Mutating a minibinder against a clostridial DUF2383 protein

The target is a DUF2383 domain-containing protein from Clostridia, possibly a single domain of it.

Target sequence: MEEKNLKILKEIHKGTVMGMNSISFVAEKLDDNELKDNLSFQYTQYGQVMDRVNKLYENYGEIPEEKNIMNKVMGWTGVQMNTINDKSPSKIAEIMIEGTTMGIIEGRKLINHEADQASKDVRDLLNNFVTFQENNVEQLKKFL

Starting binder: DDDFDDDDDDDELERLEKEYKKAKEYYDDHDDELEKYGRSSDRYKLILDYIKSLLARARELYGKDGKDKKERKELIKRIKFLLKLFGDDR

The two are predicted to dock like this:
Amino acid sequence: MEEKNLKILKEIHKGTVMGMNSISFVAEKLDDNELKDNLSFQYTQYGQVMDRVNKLYENYGEIPEEKNIMNKVMGWTGVQMNTINDKSPSKIAEIMIEGTTMGIIEGRKLINHEADQASKDVRDLLNNFVTFQENNVEQLKKFL
Amino acid sequence: DDDFDDDDDDDELERLEKEYKKAKEYYDDHDDELEKYGRSSDRYKLILDYIKSLLARARELYGKDGKDKKERKELIKRIKFLLKLFGDDR
Repeated sequence: MEEKNLKILKEIHKGTVMGMNSISFVAEKLDDNELKDNLSFQYTQYGQVMDRVNKLYENYGEIPEEKNIMNKVMGWTGVQMNTINDKSPSKIAEIMIEGTTMGIIEGRKLINHEADQASKDVRDLLNNFVTFQENNVEQLKKFL
Repeated sequence: DDDFDDDDDDDELERLEKEYKKAKEYYDDHDDELEKYGRSSDRYKLILDYIKSLLARARELYGKDGKDKKERKELIKRIKFLLKLFGDDR
């Protein structure tokens, strides 16, 4: 029970750090106001999840340092943004969709195979984390 | 040599509080106009409320060290990012 809660929290934490970093990377190159608004909303959603993860860690164990999580998931969005010349809203949306889908896949695997062994508060956070990312992918498709 | 030891984060937080207040006042005064321009007031209200919560938490962590200092710096980074993207739309 506690081991599953901590595992799930660590995965949500990792995906959230990746999401916020990805948004930070792409926002530096973006001039489109509508996409900026979308990304600011996503950043807020991820930030709220991060806050919830940190509170739940108090219940279930250790709080990992963000740099350790960053080392495991760092770079994909940053590499894409540093190596492409096309900074259009369409290309940025494409990059964000790809990165967000990685997080959705990992979260769905946890829901399908591990979440029934976790406490309700952790399950609810995992479901919320996956659901808002799925909604964000749908919104990002509009910029393609 | 001036008194600068922990002041960098406090000066930054004070500046961000002023920026938040300006953004909040602008949105309170122009909510109907911003919706006319295709900007959802619900989205901006959610972002502003979150910035307010981050400012409050960062204020609680002022002067702390270790893990709490790292958290305060992270909160300031989030506040700076959100105000920048939010403010660039003015």

Nothing was measured in a laboratory: the structures are computed, and each outcome reflects how a prediction model scored the interface.

The first variant made Y50T and E74N in the starting binder, the initial reference (the best design so far). Y50, on helix 2, lay against the target's T44, G47 and Q48 and hydrogen-bonded to D51 and the G47 backbone; E74 had no lasting contact. The variant scored far below the reference. T50 only grazed T44, so losing the broad ring probably hurt, though N74 may have contributed.

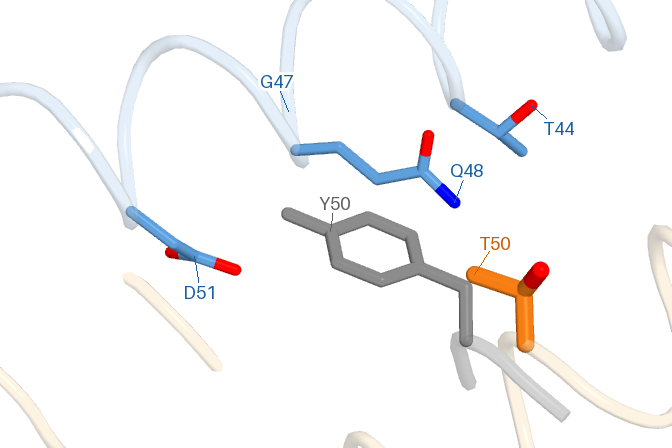
Y50T beside target T44, G47, Q48 and D51, with the old side chain gray, the new one orange and target residues blue. These views use one predicted model apiece and draw its polar contacts as dashes; the text goes by what most predictions agree on, which may be fewer bonds.

R78W replaced a helix 3 arginine that rested against the target's M20, Y43 and M50 and formed a salt bridge with D51. By the score it was far inferior, and the binder could not be placed reliably. A rigid, uncharged indole presumably cannot replace a flexible chain ending in a positive charge.

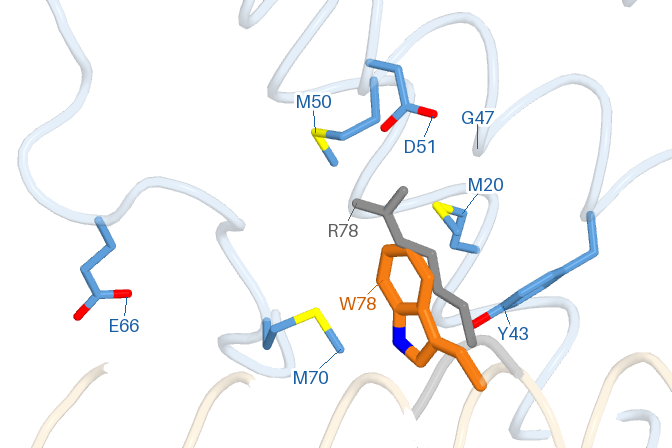
R78W near target M20, Y43, M50 and D51.

Y50L removed the same tyrosine ring, while D89N neutralized a loop residue touching the target's N33 and close to the like-charged D37. The pair scored far below the reference, with an uncertain pose. Two different replacements now pointed to a need for the ring, although neither was tested alone.

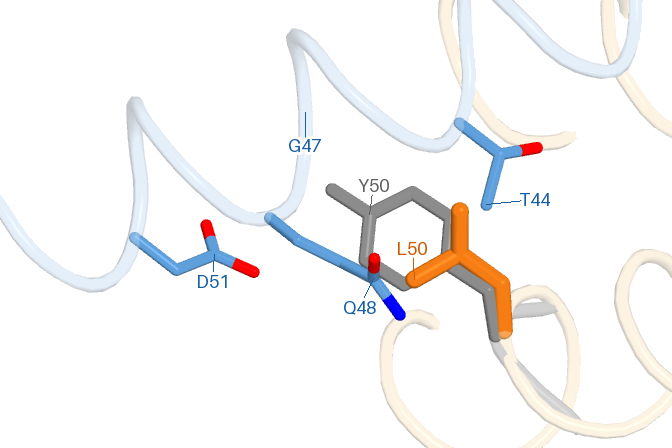
Y50L, laid onto the earlier pose, by target T44, G47, Q48 and D51.

L46E and I47V came together on helix 2, where L46 touched the target's F41 and T44, and I47 touched S40 and F41. This variant was superior by the score and became the reference. V47 kept both contacts, while E46 kept only F41. A smaller residue at 47 may fit more comfortably, but the contacts do not show which mutation helped.

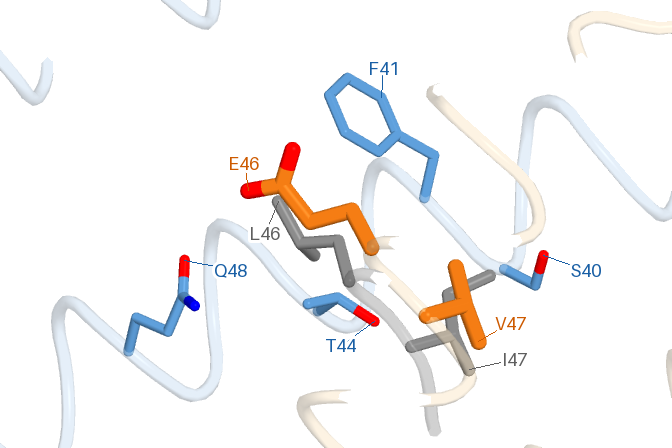
L46E and I47V facing target S40, F41 and T44.

F81V was paired with R90Q. The binder's F81 spanned the target's I23, S24, A27 and Y43, whereas R90 held no regular contact. The result fell far below the reference, and no dependable pose emerged. Lost nonpolar surface at 81 was one possible cause, though the pair could not establish it.

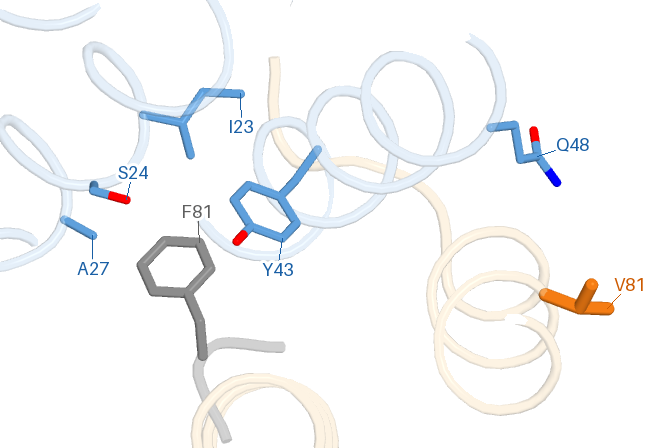
F81V, laid onto the earlier pose, by target I23, S24, A27 and Y43.

L82Q and F86Q made helix 3 more polar. L82 had sat against the target's S40 and Y43, and F86 had brushed D37 and S40. The variant was inferior by the score. Both glutamines hydrogen-bonded to S40, and Q82 also to T44. Buried polar groups must give up bonds to water, so the new bonds may not have repaid the lost hydrophobic contact.

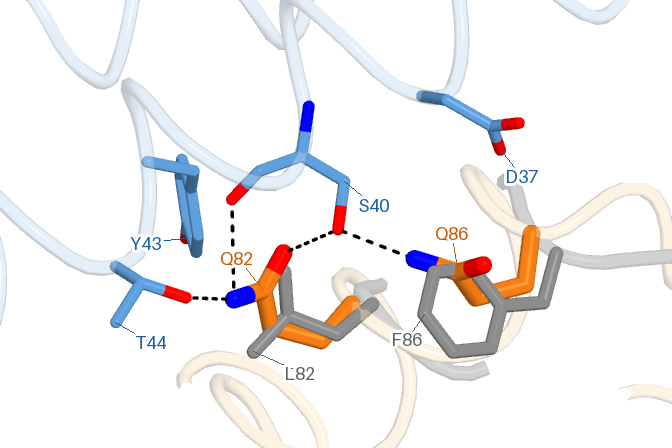
L82Q and F86Q near target D37, S40, Y43 and T44.

R39E reversed the charge of a binder loop residue that formed a salt bridge with the target's D37. It scored about level with the reference, which stayed. E39 made no persistent contact, while the binder's R43 reached the target's Q139. The bridge appeared dispensable.

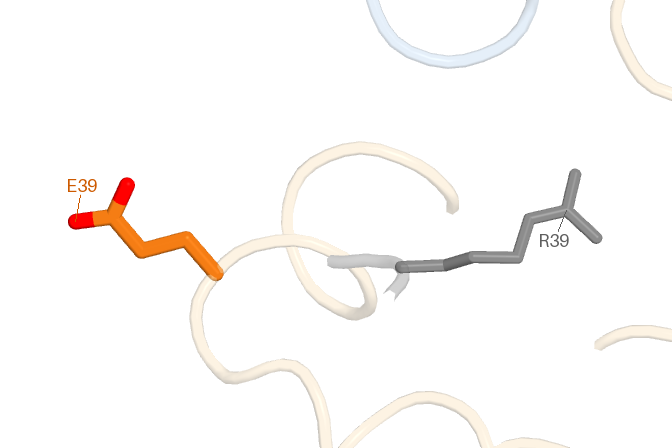
R39E, with the old binder laid onto the new pose and no target residue close enough to draw.

F81V was then made alone, removing the ring that covered the target's I23, S24, A27 and Y43. It scored far below the reference, again without a trustworthy placement. In this background, R90Q was therefore not needed for the drop.

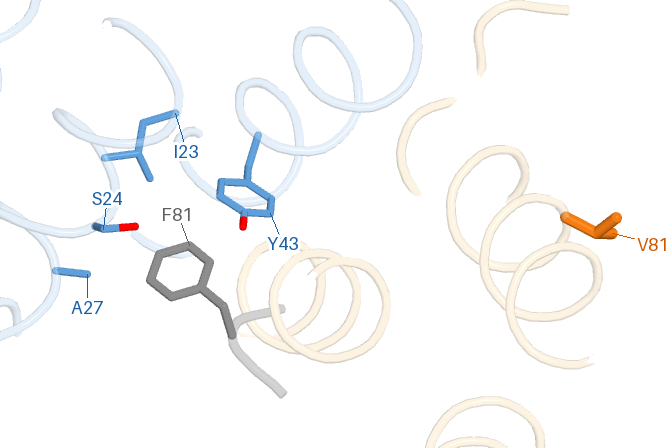
F81V alone, laid onto the earlier pose, near target I23, S24, A27 and Y43.

Another variant combined F81V, at that same patch, with K70R, at a helix 3 lysine that did not engage the target. It scored above the reference and replaced it. V81 touched the target's S24 and Y43, the binder's K84 now met A27 and E28, and L85 regained A27. Neighbors thus seemed able to cover for the missing ring. K70R was the only difference from the preceding variant, yet R70 stayed off the target too, so the contacts leave this reversal unexplained.

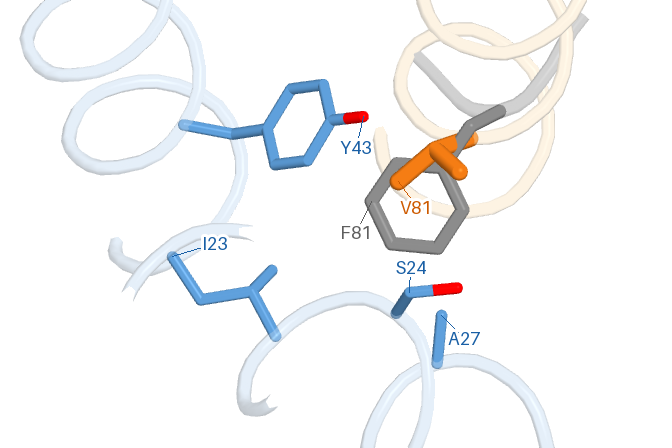
F81V, made with K70R, by target I23, S24, A27 and Y43.

V47F enlarged the binder residue lying against the target's S40 and F41. The variant was far inferior by the score, and its pose was unresolved. This site had accepted isoleucine and valine, so the ring probably crowded it.

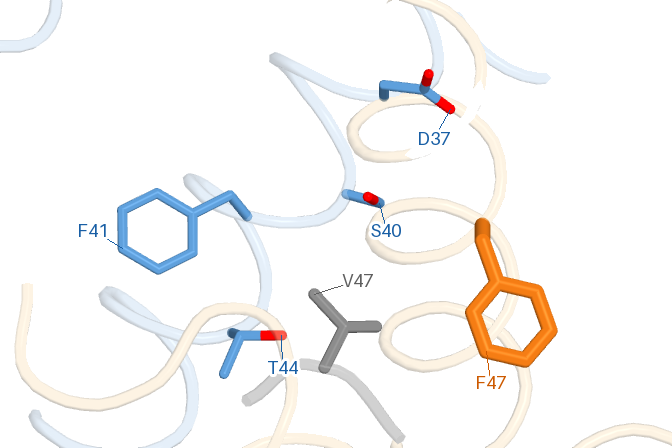
V47F, laid onto the earlier pose, against target S40 and F41.

Y44F and D89E were tried together. The binder's Y44 touched and hydrogen-bonded to the target's D37, and D89 by now bridged to K36 and lay near D31. The score was essentially unchanged, and neither mutation was kept. F44 still touched D37, E89 merely skimmed N33, and the binder's R57 lost a bridge to D51. These polar links seemed to matter little.

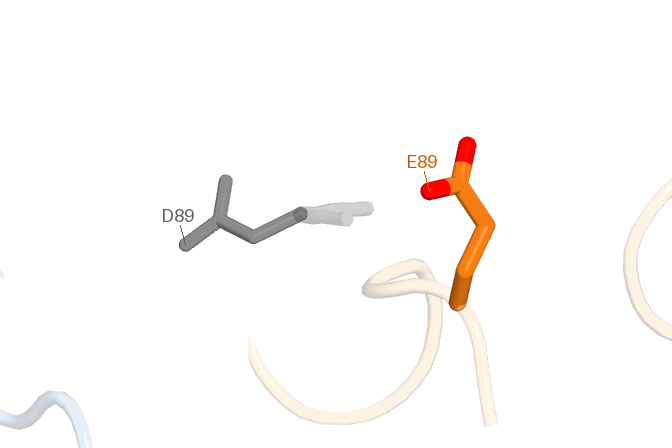
D89E, with the old binder laid onto the new pose and no target residue within drawing range.

E74L and F86L altered one binder residue without a stable contact and another that lightly brushed the target's D37 and S40. Together they scored far below the reference, and the model could not settle on a pose. Such sparse contacts do not explain the drop; an effect on helix 3 itself is possible.

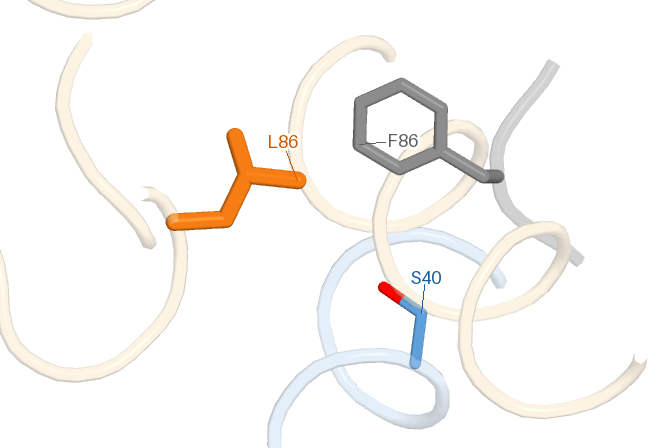
F86L, laid onto the earlier pose, near target S40.

E46Y changed the binder glutamate beside the target's F41, and L85Q changed a leucine nestled among A27, K36, L39 and S40. This pair was far inferior by the score and gave no reliable complex. A polar amide may suit the leucine's niche poorly, but the bulkier Y46 could also be responsible.

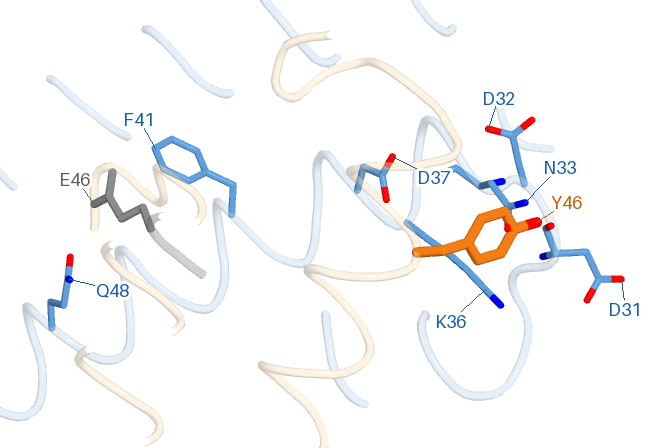
E46Y, laid onto the earlier pose, with target K36, D37 and F41 among the residues drawn.

R43L and V81I changed binder residues that touched the target's F41, and S24 and Y43, respectively. The variant scored on a par with the reference and was set aside. Both new side chains kept those contacts, suggesting some freedom of shape at these sites.

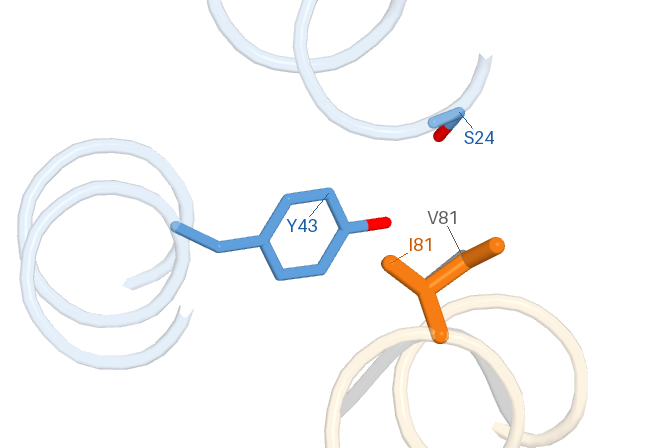
V81I beside target S24 and Y43.

R57E reversed a helix 2 charge that paired with the target's D51, and K69R changed a binder residue away from the interface. The score hardly moved, so the reference stood. The bridge vanished, along with the hydrogen bonds from the binder's Y50 to G47 and D51. This hinted that Y50 matters more for its ring than its hydroxyl.

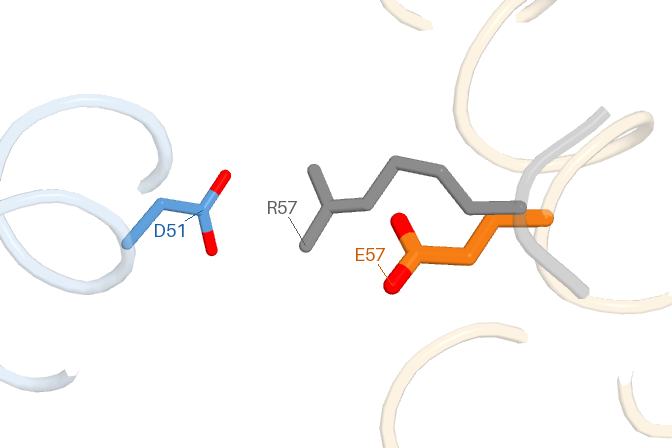
R57E near target D51.

Y44R replaced the binder tyrosine hydrogen-bonded to the target's D37. It was neither superior nor inferior by the score and was not adopted. R44 formed a salt bridge with D37, perhaps too exposed to water to add much.

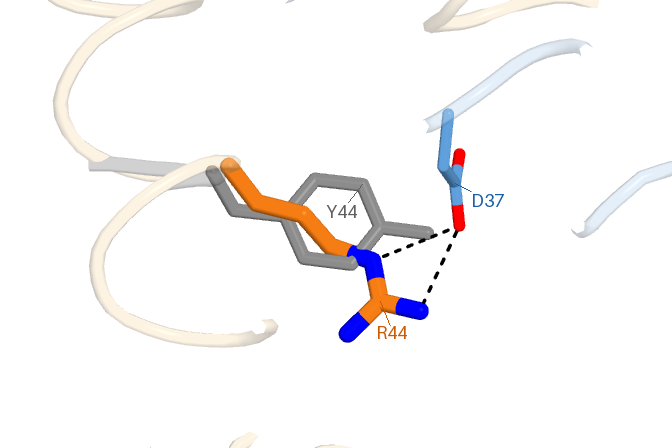
Y44R beside target D37.

K84R changed the helix 3 lysine resting on the target's A27 and E28. It scored about the same as the reference, which was retained. R84 kept both contacts and added a hydrogen bond to the A27 backbone, apparently of little value.

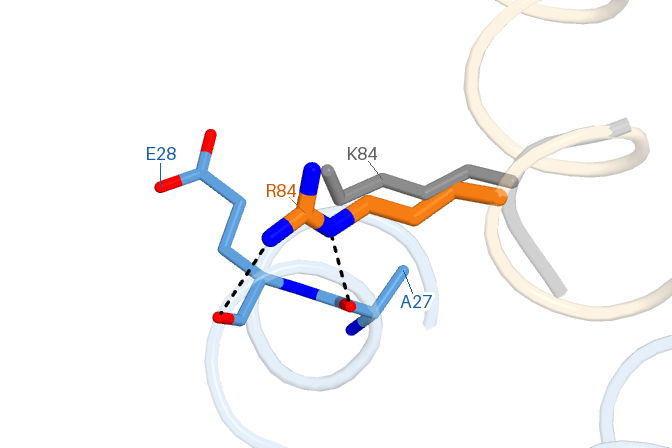
K84R by target A27 and E28.

K84H put a shorter, ring-shaped side chain in place of that lysine against the target's A27 and E28. By the score it was comparable, and the lysine stayed. H84 made only glancing contact with A27, E28 and K36, suggesting that a full positive charge was unnecessary here.

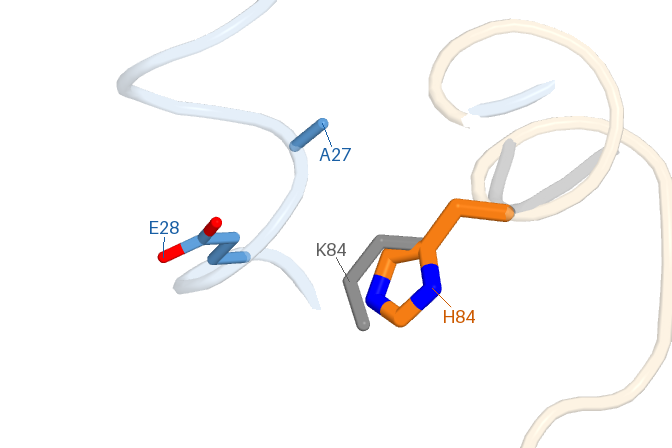
K84H by target A27 and E28.

K84I offered the target's A27 and E28 a branched hydrocarbon in place of the lysine. It scored above the reference and was carried forward. I84 kept both contacts, and elsewhere the binder's Y37 gained a backbone hydrogen bond to the target's N33, while R39 touched D37 and neared the like-charged K36. Isoleucine may cover the small, nonpolar A27 better than the three polar residues did, though the loop contacts may also have contributed.

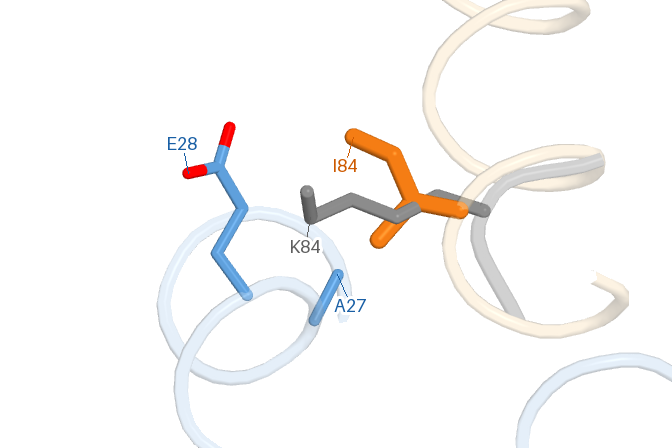
K84I by target A27 and E28.

This design was the best overall. It carried L46E, I47V, K70R, F81V and K84I, scored far above the starting binder, and had a confidently predicted interface.

Final binder: DDDFDDDDDDDELERLEKEYKKAKEYYDDHDDELEKYGRSSDRYKEVLDYIKSLLARARELYGKDGKDKRERKELIKRIKVLLILFGDDR

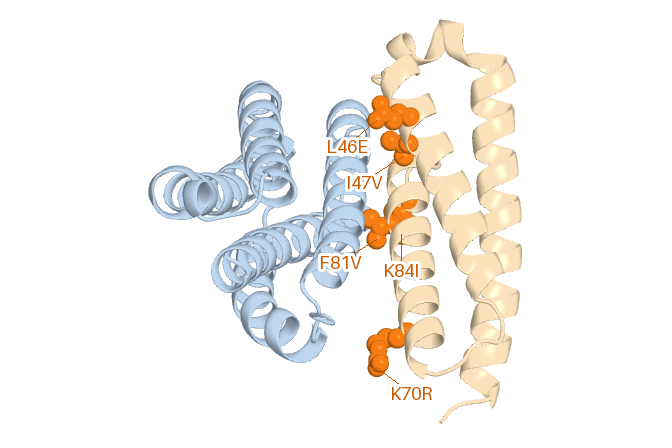
The final complex, with the target pale blue, the binder pale orange and the side chains that differ from the start as orange spheres.

The predictions favored a largely nonpolar face on binder helices 2 and 3. On helix 2, that meant a compact aliphatic residue at 47 against the target's S40 and F41, and probably an aromatic ring at 50 over T44, G47 and Q48. On helix 3, they favored arginine at 78, touching the target's M20 and Y43 and pairing with D51. Nonpolar side chains followed at 81 and 82 around the target's Y43, and at 84 and 85 around A27. Valine at 81 scored well only alongside R70.

The predictions disfavored large rings at 47 and 78. Variants with glutamine at 82 or 85, or with changes at 74 or 86, also scored lower, although none of those mutations was isolated. Adding or removing polar links at binder positions 39, 44, 57 and 89 made little difference, so the modelled interface appeared to depend more on close fit than on extra hydrogen bonds or salt bridges.